# Editing a nanobody against a helix-turn-helix protein

The starting design is a nanobody that sets its three CDR loops against the helices of a helix-turn-helix protein from Alphaproteobacteria, while its framework meets the target's N-terminal stretch. All structures here are computed, and every statement about binding comes from a prediction, not a measurement.

Target sequence: MAEQLDLKPWDATEFLDSEEMISEYLAVAFEEGDAEEIRIALNNVARARGMSDLQKETGLSRSALYKALGEGGNPTLDTLLAIVKALGVKMSVVG

Starting nanobody: EVQLVESGGGLVQPGGSLRLSCAASGFTSTRLDAIGWVRRAPGKGEELVARIILLNGNTYYADSVKGRFTISADISKNTAYLQMNSLRVEDTAVYYCARGNLVSPPDPGNIIWGQGTLVTVSS

Co-folded model of the target and the binder:
Amino acid sequence: MAEQLDLKPWDATEFLDSEEMISEYLAVAFEEGDAEEIRIALNNVARARGMSDLQKETGLSRSALYKALGEGGNPTLDTLLAIVKALGVKMSVVG
Amino acid sequence: EVQLVESGGGLVQPGGSLRLSCAASGFTSTRLDAIGWVRRAPGKGEELVARIILLNGNTYYADSVKGRFTISADISKNTAYLQMNSLRVEDTAVYYCARGNLVSPPDPGNIIWGQGTLVTVSS
Repeated sequence: MAEQLDLKPWDATEFLDSEEMISEYLAVAFEEGDAEEIRIALNNVARARGMSDLQKETGLSRSALYKALGEGGNPTLDTLLAIVKALGVKMSVVG
Repeated sequence: EVQLVESGGGLVQPGGSLRLSCAASGFTSTRLDAIGWVRRAPGKGEELVARIILLNGNTYYADSVKGRFTISADISKNTAYLQMNSLRVEDTAVYYCARGNLVSPPDPGNIIWGQGTLVTVSS
């Protein structure tokens, strides 16, 4: 059996280095992911951008952002929309 | 059952080439997957050799292999490849295929590993 290797270079923040990449990543996550996967994707983008910048743009406390996006988080609709807007992403519905 | 199966290892002389394959079964690759190759030489730690992000084809290469190795993926065949050219004795290692998902928690237990394939470069 292969030994379990401890490799953290799979962290999504390593490739979230442009607005275009962030937009593509979030688009796929919203299109294909469930609520948990969407939360993780938003958290990864928030970490890549920096929590300080997100705090400034949303007006939310650092604690509120960590609670909303962290493990077990379930943000309100208002909180979700504030975060999405602060990340510079536009949402639309196709039917 | 979810599995990664490596192939393509073997014995080769310095300057030679090998192509490693990593076939996935029991699941279908998505654009949110990352696939990579990690090697471990006897008595040494692990080194991430190359990684490809399926979302946009973004690649990473260790400095030790840049210009010599090329990672690619064929999503329709659920398979990733590592083309290794201009092989050197110091490339001798067991090569492990690894696969992560970009929306899973960043936890070693969320990475799927193959069993490894041995590459030996010697005269």

Residues are numbered sequentially along each chain, not by an antibody scheme. The binder's L32, I53, L55 and L102 cover a largely hydrophobic patch formed by target F15, M21, Y25 and V28, while its A34, R51 and A98 surround target W10. This nanobody is the first working design, the one on which edits are made.

## 1. A34V and P105E

Binder A34 in CDR1 touches target W10, and P105 in CDR3 rests on target I40. What do A34V and P105E do?

Predicted affinity is higher, and both edits enter the working design. V34 stays on W10, perhaps filling the space better, while E105 has no steady partner. Binder P106 also reaches W10.

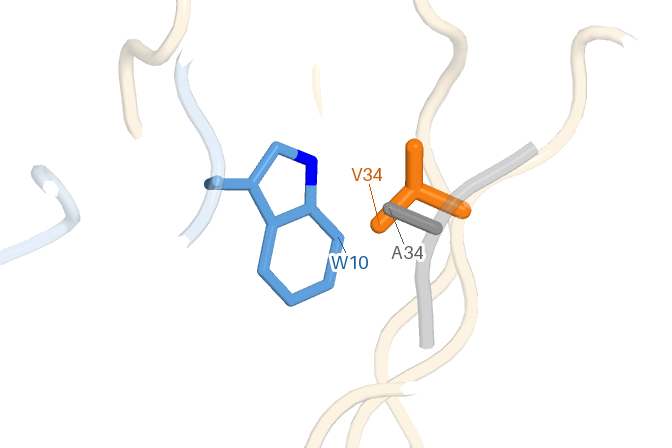
A34V beside target W10, with the old side chain gray, the new one orange and the target blue. Dashes in these pictures mark polar contacts in a single prediction; a bond that most other predictions lack is treated as absent in the text.

## 2. I53L and L102N

I53 in CDR2 touches target F15. L102 in CDR3 sits against target A12, F15 and Y25, with backbone hydrogen bonds to Y25 and N44. How do I53L and L102N fare?

The variant is less likely to bind, by the model. The pose shifts, and although L53 keeps F15, N102 touches only target I40. A polar amide probably suits leucine's hydrophobic site poorly.

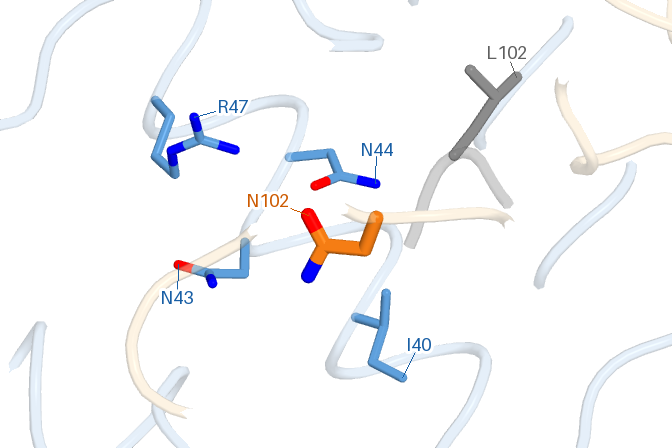
L102N near target I40, N43, N44 and R47, with the old binder laid onto the new pose.

## 3. L102E and D107E

Binder L102 occupies that same site, and D107, further along CDR3, grazes target L7. What follows from L102E and D107E?

Predicted affinity is far lower. The model cannot place the binder reliably, so new contacts are unknown, but burying a charge beside target F15 and Y25 is a plausible cost.

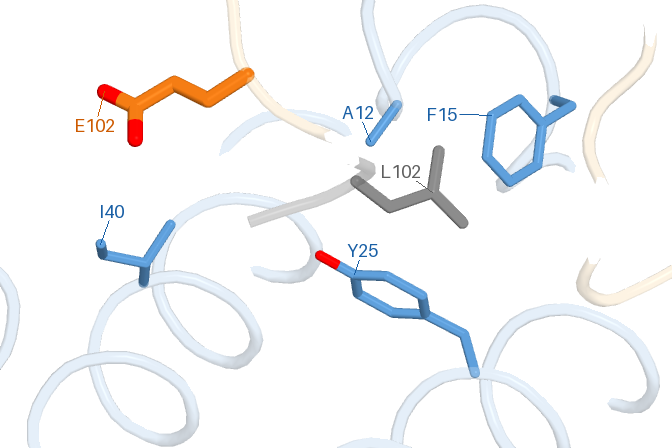
L102E among target A12, F15, Y25 and I40, with the variant laid onto the earlier design's pose.

## 4. R31L and L32S

In CDR1, R31 touches target V28 and forms a salt bridge with target E31, while L32 lies on target Y25 and V28. What happens with R31L and L32S?

By the model, binding is far less likely, and no trustworthy pose emerges. Removing a charge pair and a hydrophobic side chain together may loosen this loop's hold.

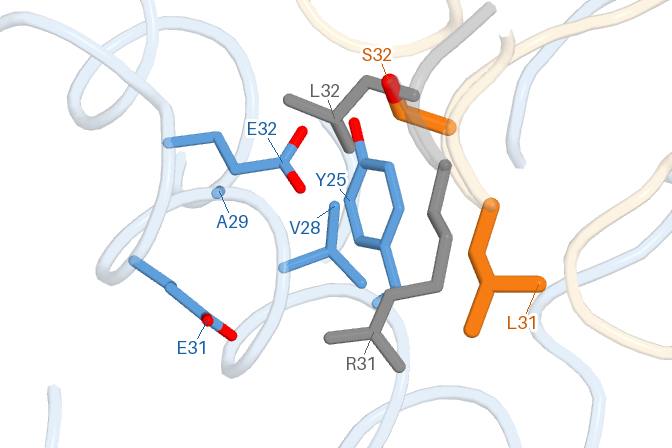
L32S and R31L with target Y25, V28, A29, E31 and E32.

## 5. S29L, A98M and G100Y

S29 in CDR1 has no steady contact, and A98 and G100 in CDR3 only brush target W10. What comes of S29L, A98M and G100Y?

Predicted affinity is higher, and this becomes the working design. In a shifted pose, M98 lies against W10, and Y100 meets target W10, D11 and F15 and hydrogen-bonds to the A12 backbone. L29 remains unengaged, so the larger CDR3 side chains are the likelier contributors.

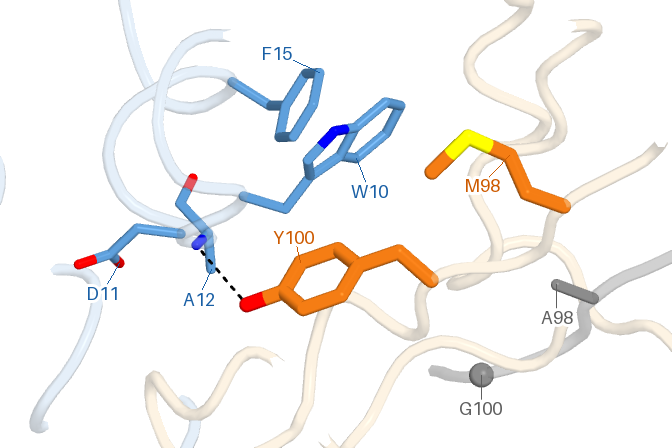
G100Y and A98M with target W10, D11, A12 and F15.

## 6. R51M and I111N

R51 in CDR2 lies against target W10 and F15, and I111 in CDR3 touches W10. Do R51M and I111N matter?

Predicted affinity is about the same, and the edits are not kept. M51 holds both aromatic contacts, suggesting that arginine serves here through its carbon chain. N111 lets go of W10 without evident cost.

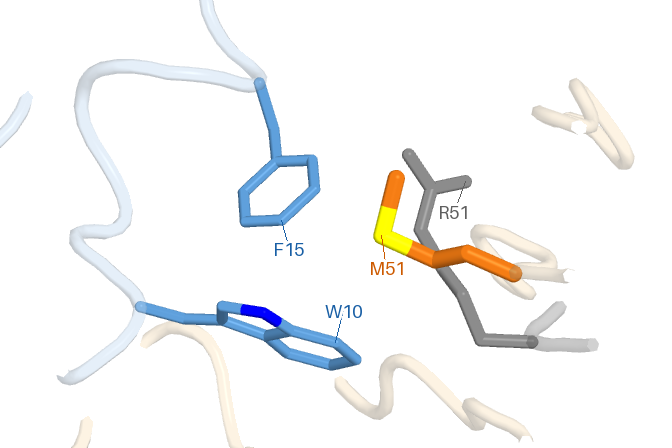
R51M beside target W10 and F15.

## 7. L55V and L102I

L55 in CDR2 spans target M21, E24, Y25 and V28, and binder L102 holds target A12, F15 and Y25. Where do L55V and L102I lead?

This variant is far less likely to bind, by the model, and takes a different pose. V55 reaches only target F15 and M21, while I102 meets W10, F15 and Y25 without the backbone hydrogen bonds. Side chains that branch next to the backbone may fit these sites poorly.

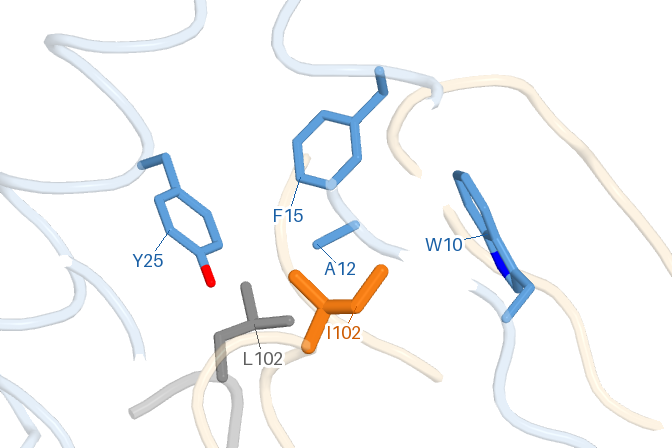
L102I with target W10, A12, F15 and Y25.

## 8. L32F, L102I and P106L

Binder L32 touches target Y25 and V28, L102 fills its usual site, and P106 in CDR3 skims target D11 and R47. How do L32F, L102I and P106L combine?

Predicted affinity is lower. F32 leaves Y25 for target V28, A29, E32 and G33, and L106 meets target W10 and D11. I102 keeps the backbone bonds but loses target A12, which may reflect a poorer fit.

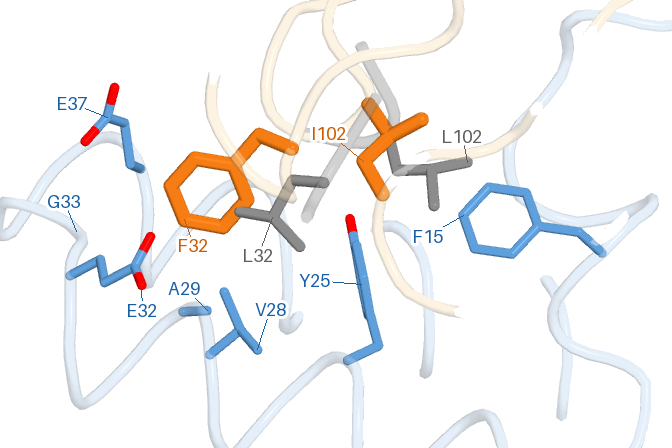
L102I and L32F with target F15, Y25, V28, A29, E32 and G33.

## 9. L32F and N56L

Binder L32 rests on target Y25 and V28, and N56 in CDR2 touches target M21. What if L32F comes with N56L?

The variant is more likely to bind, by the model, and becomes the working design. F32 keeps both partners and adds target A29, while L56 covers target E20, M21 and E24. Broader coverage of this helix probably helps, though neither edit is tested alone.

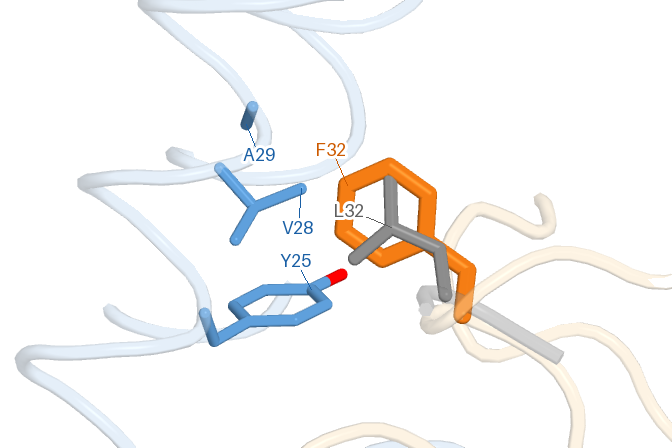
L32F beside target Y25, V28 and A29.

## 10. F32D and L55I

Binder F32 now covers target Y25, V28 and A29, and L55 spans target M21, E24, Y25 and V28. What do F32D and L55I bring?

Predicted affinity is much lower. D32 retains only V28, I55 loses V28, and binder Y100 leaves target F15. A carboxylate probably sits badly on a hydrophobic patch bordered by glutamates.

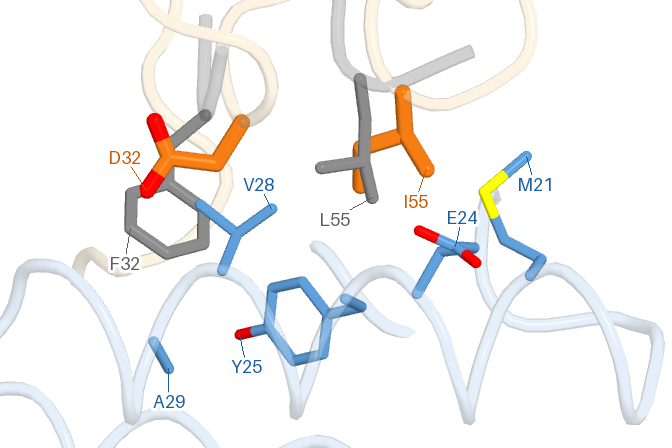
L55I and F32D with target M21, E24, Y25, V28 and A29.

## 11. F32T and Y100Q

Binder F32 lies on the same helix, and Y100 touches target W10, D11, A12 and F15. How does the design respond to F32T and Y100Q?

It is about as likely to bind, by the model, and the working design stands. T32 keeps target Y25 and V28. Q100 meets target P9 and W10 and hydrogen-bonds to the backbone of W10 instead of A12, which may offset the lost rings.

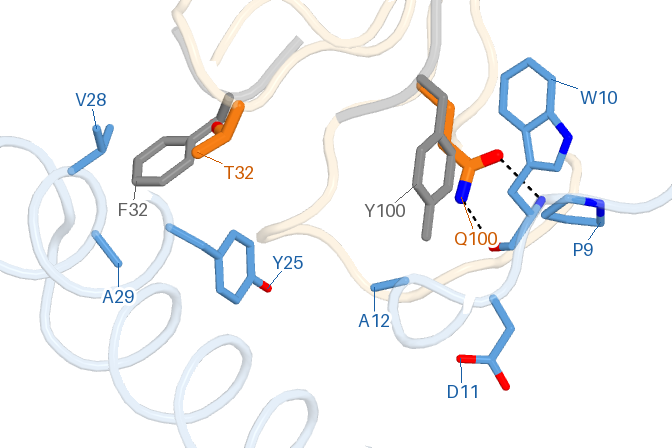
Y100Q and F32T with target P9, W10, A12, Y25 and V28.

## 12. Y100R, S104A and E105D

In CDR3, Y100 covers target W10 and its neighbors, and S104 has a backbone hydrogen bond to target N44. E105 now forms a salt bridge with target R39 and touches I40, close to the target's acidic E36 and E71. What about Y100R, S104A and E105D?

Predicted affinity is far lower. R100 keeps only W10, and neither A104 nor D105 holds a contact. Aspartate may be too short to reach R39, one of several possible costs.

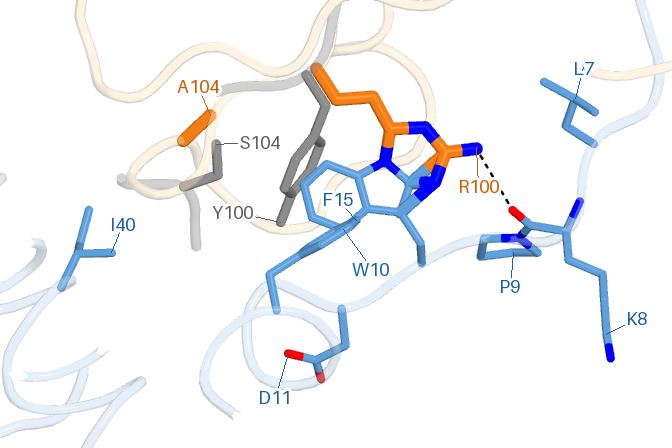
Y100R and S104A with target P9, W10, D11, F15 and I40.

## 13. L102N and E105S

Binder L102 lies against target A12, F15 and Y25, and E105 pairs with target R39. What is the effect of L102N and E105S?

The model finds binding far less likely and settles on no reliable pose. CDR3 plausibly loses a hydrophobic anchor and a charge pair at once.

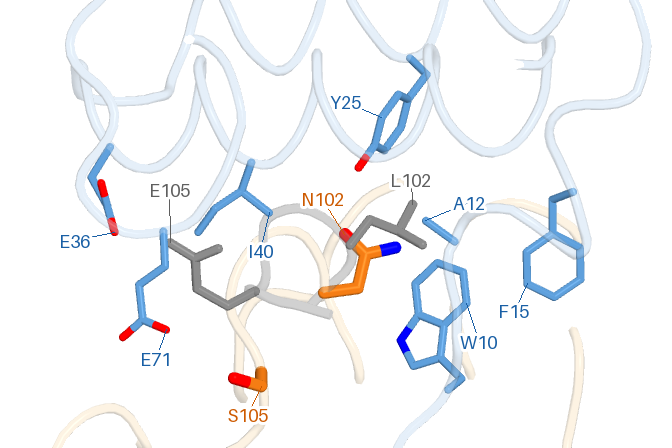
L102N and E105S with target A12, F15, Y25, E36, I40 and E71.

## 14. V34A, E105S and I111L

Binder V34 touches target W10 and F15, E105 pairs with target R39, and I111 touches W10. How do V34A, E105S and I111L turn out?

Predicted affinity is much lower. A34 only grazes F15, S105 skims target I40, and L111 has no lasting contact. The shorter side chains at 34 and 105 probably leave gaps.

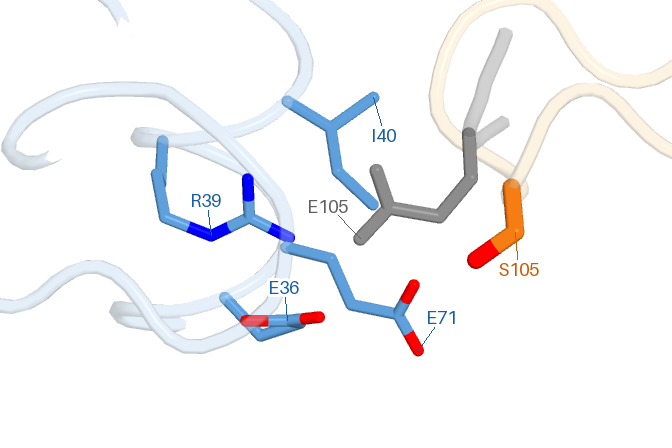
E105S near target E36, R39, I40 and E71.

## 15. F32L, Y100N and E105L

Binder F32 covers target Y25, V28 and A29, Y100 bonds to target A12, and E105 pairs with target R39. What do F32L, Y100N and E105L change?

The variant is far less likely to bind, by the model. L32 keeps Y25 and V28 and N100 meets target P9 and W10, much as in variant 11. Suspicion therefore falls on L105, which contacts nothing steadily, though that edit is not isolated.

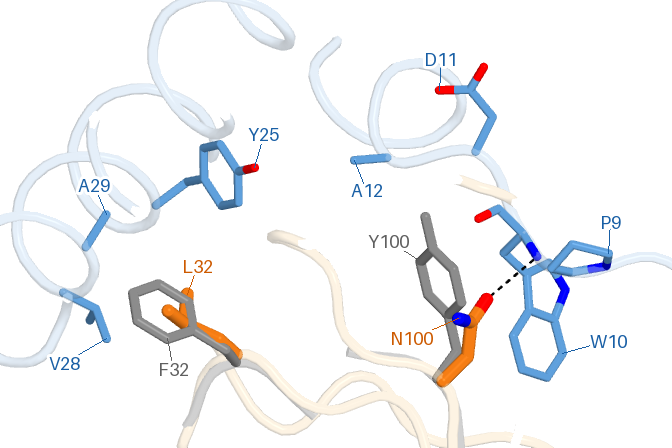
Y100N and F32L with target P9, W10, A12, Y25 and V28.

## 16. R51S and E105K

Binder R51 touches target F15, and E105 sits among target E36, R39, I40 and E71. What results from R51S with the charge reversal E105K?

Predicted affinity is lower. S51 brushes target W10, and K105 scarcely reaches E71. The nearby acids apparently do not repay lysine for the lost R39 salt bridge.

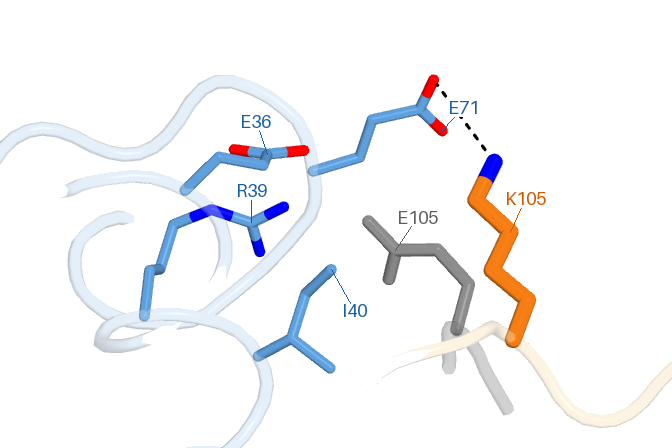
E105K near target E36, R39, I40 and E71.

## 17. R51A, Y100W and I111A

Binder R51 touches target F15, I111 touches target W10, and Y100 touches both. Where do R51A, Y100W and I111A leave the design?

It is much less likely to bind, by the model. The pose shifts, with A51 and W100 meeting only W10 and A111 disengaged. Binder V34 loses both aromatic partners, suggesting that packing around them is disturbed.

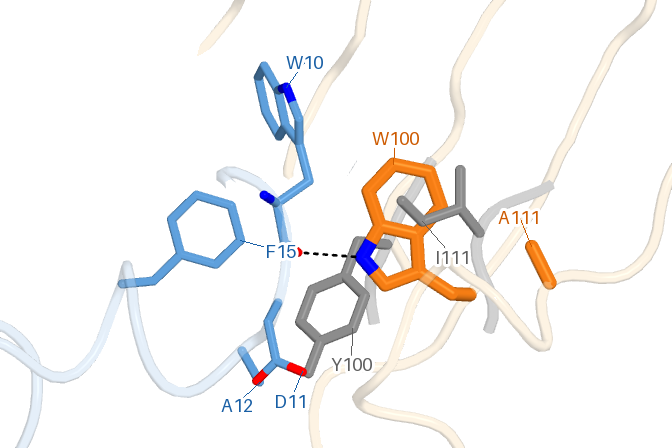
Y100W and I111A with target W10, D11, A12 and F15.

## 18. F32L and V103H

Binder F32 lies on target Y25, V28 and A29, and V103 in CDR3 meets target Y25, E37 and I40. How do F32L and V103H compare?

Predicted affinity is far lower. L32 keeps only V28, while H103 touches target Y25, A29 and A41. The larger, more polar histidine may crowd L32 away from Y25.

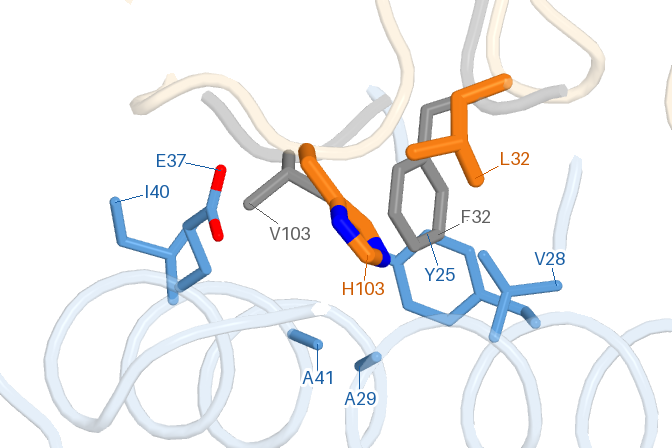
V103H and F32L with target Y25, V28, A29, E37, I40 and A41.

## 19. Y100W and L102W

Binder Y100 and L102 share target A12 and F15, and Y100 hydrogen-bonds to the A12 backbone. What do Y100W and L102W do here?

By the model, binding is far less likely. W100 keeps tyrosine's neighbors without the hydrogen bond, and W102 adds target L16 and M21, while binder I53, S104 and P106 lose contacts. Crowding is possible, but the contacts do not clearly explain so large a drop.

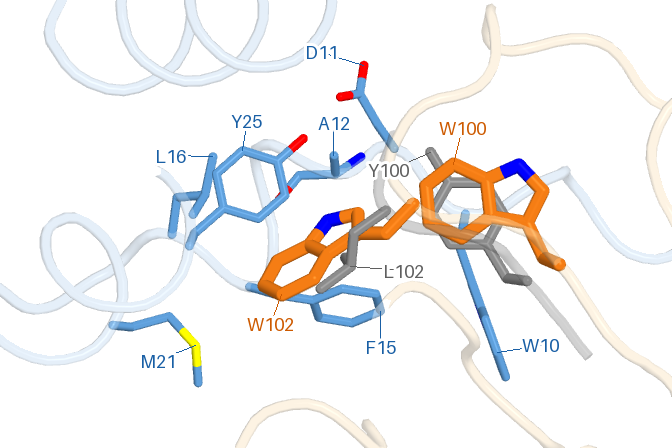
L102W and Y100W with target W10, A12, F15, L16, M21 and Y25.

## What this target wants

The best design is variant 9, carrying S29L, L32F, A34V, N56L, A98M, G100Y and P105E. Its predicted affinity is far higher than the starting design's, although the modelled interface is only moderately confident.

Final sequence: EVQLVESGGGLVQPGGSLRLSCAASGFTLTRFDVIGWVRRAPGKGEELVARIILLLGNTYYADSVKGRFTISADISKNTAYLQMNSLRVEDTAVYYCMRYNLVSEPDPGNIIWGQGTLVTVSS

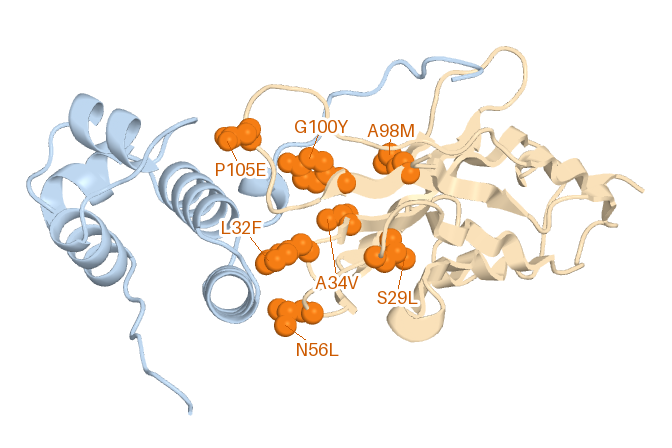
The final complex, with the target pale blue, the binder pale orange and side chains that differ from the start as orange spheres.

The predictions favor well-fitted hydrophobic cover over target W10, F15, M21, Y25 and V28. Because edits always come in groups, preferences at single positions are inferences. On the binder, leucine is favored at 102 and 55, where every variant with a replacement, even isoleucine, has lower predicted affinity. Binder F32, L56 and V103 extend the cover along the helices, and V34, M98 and Y100 enclose target W10. Glutamate is favored at 105, plausibly because it reaches target R39.

The model tolerates binder T32 with Q100, and M51 with N111. It disfavors designs that put acids on the hydrophobic patch, serine at 32, asparagine or tryptophan at 102, tryptophan at 100 or histidine at 103, and a larger side chain that touches more of the target does not reliably raise predicted affinity.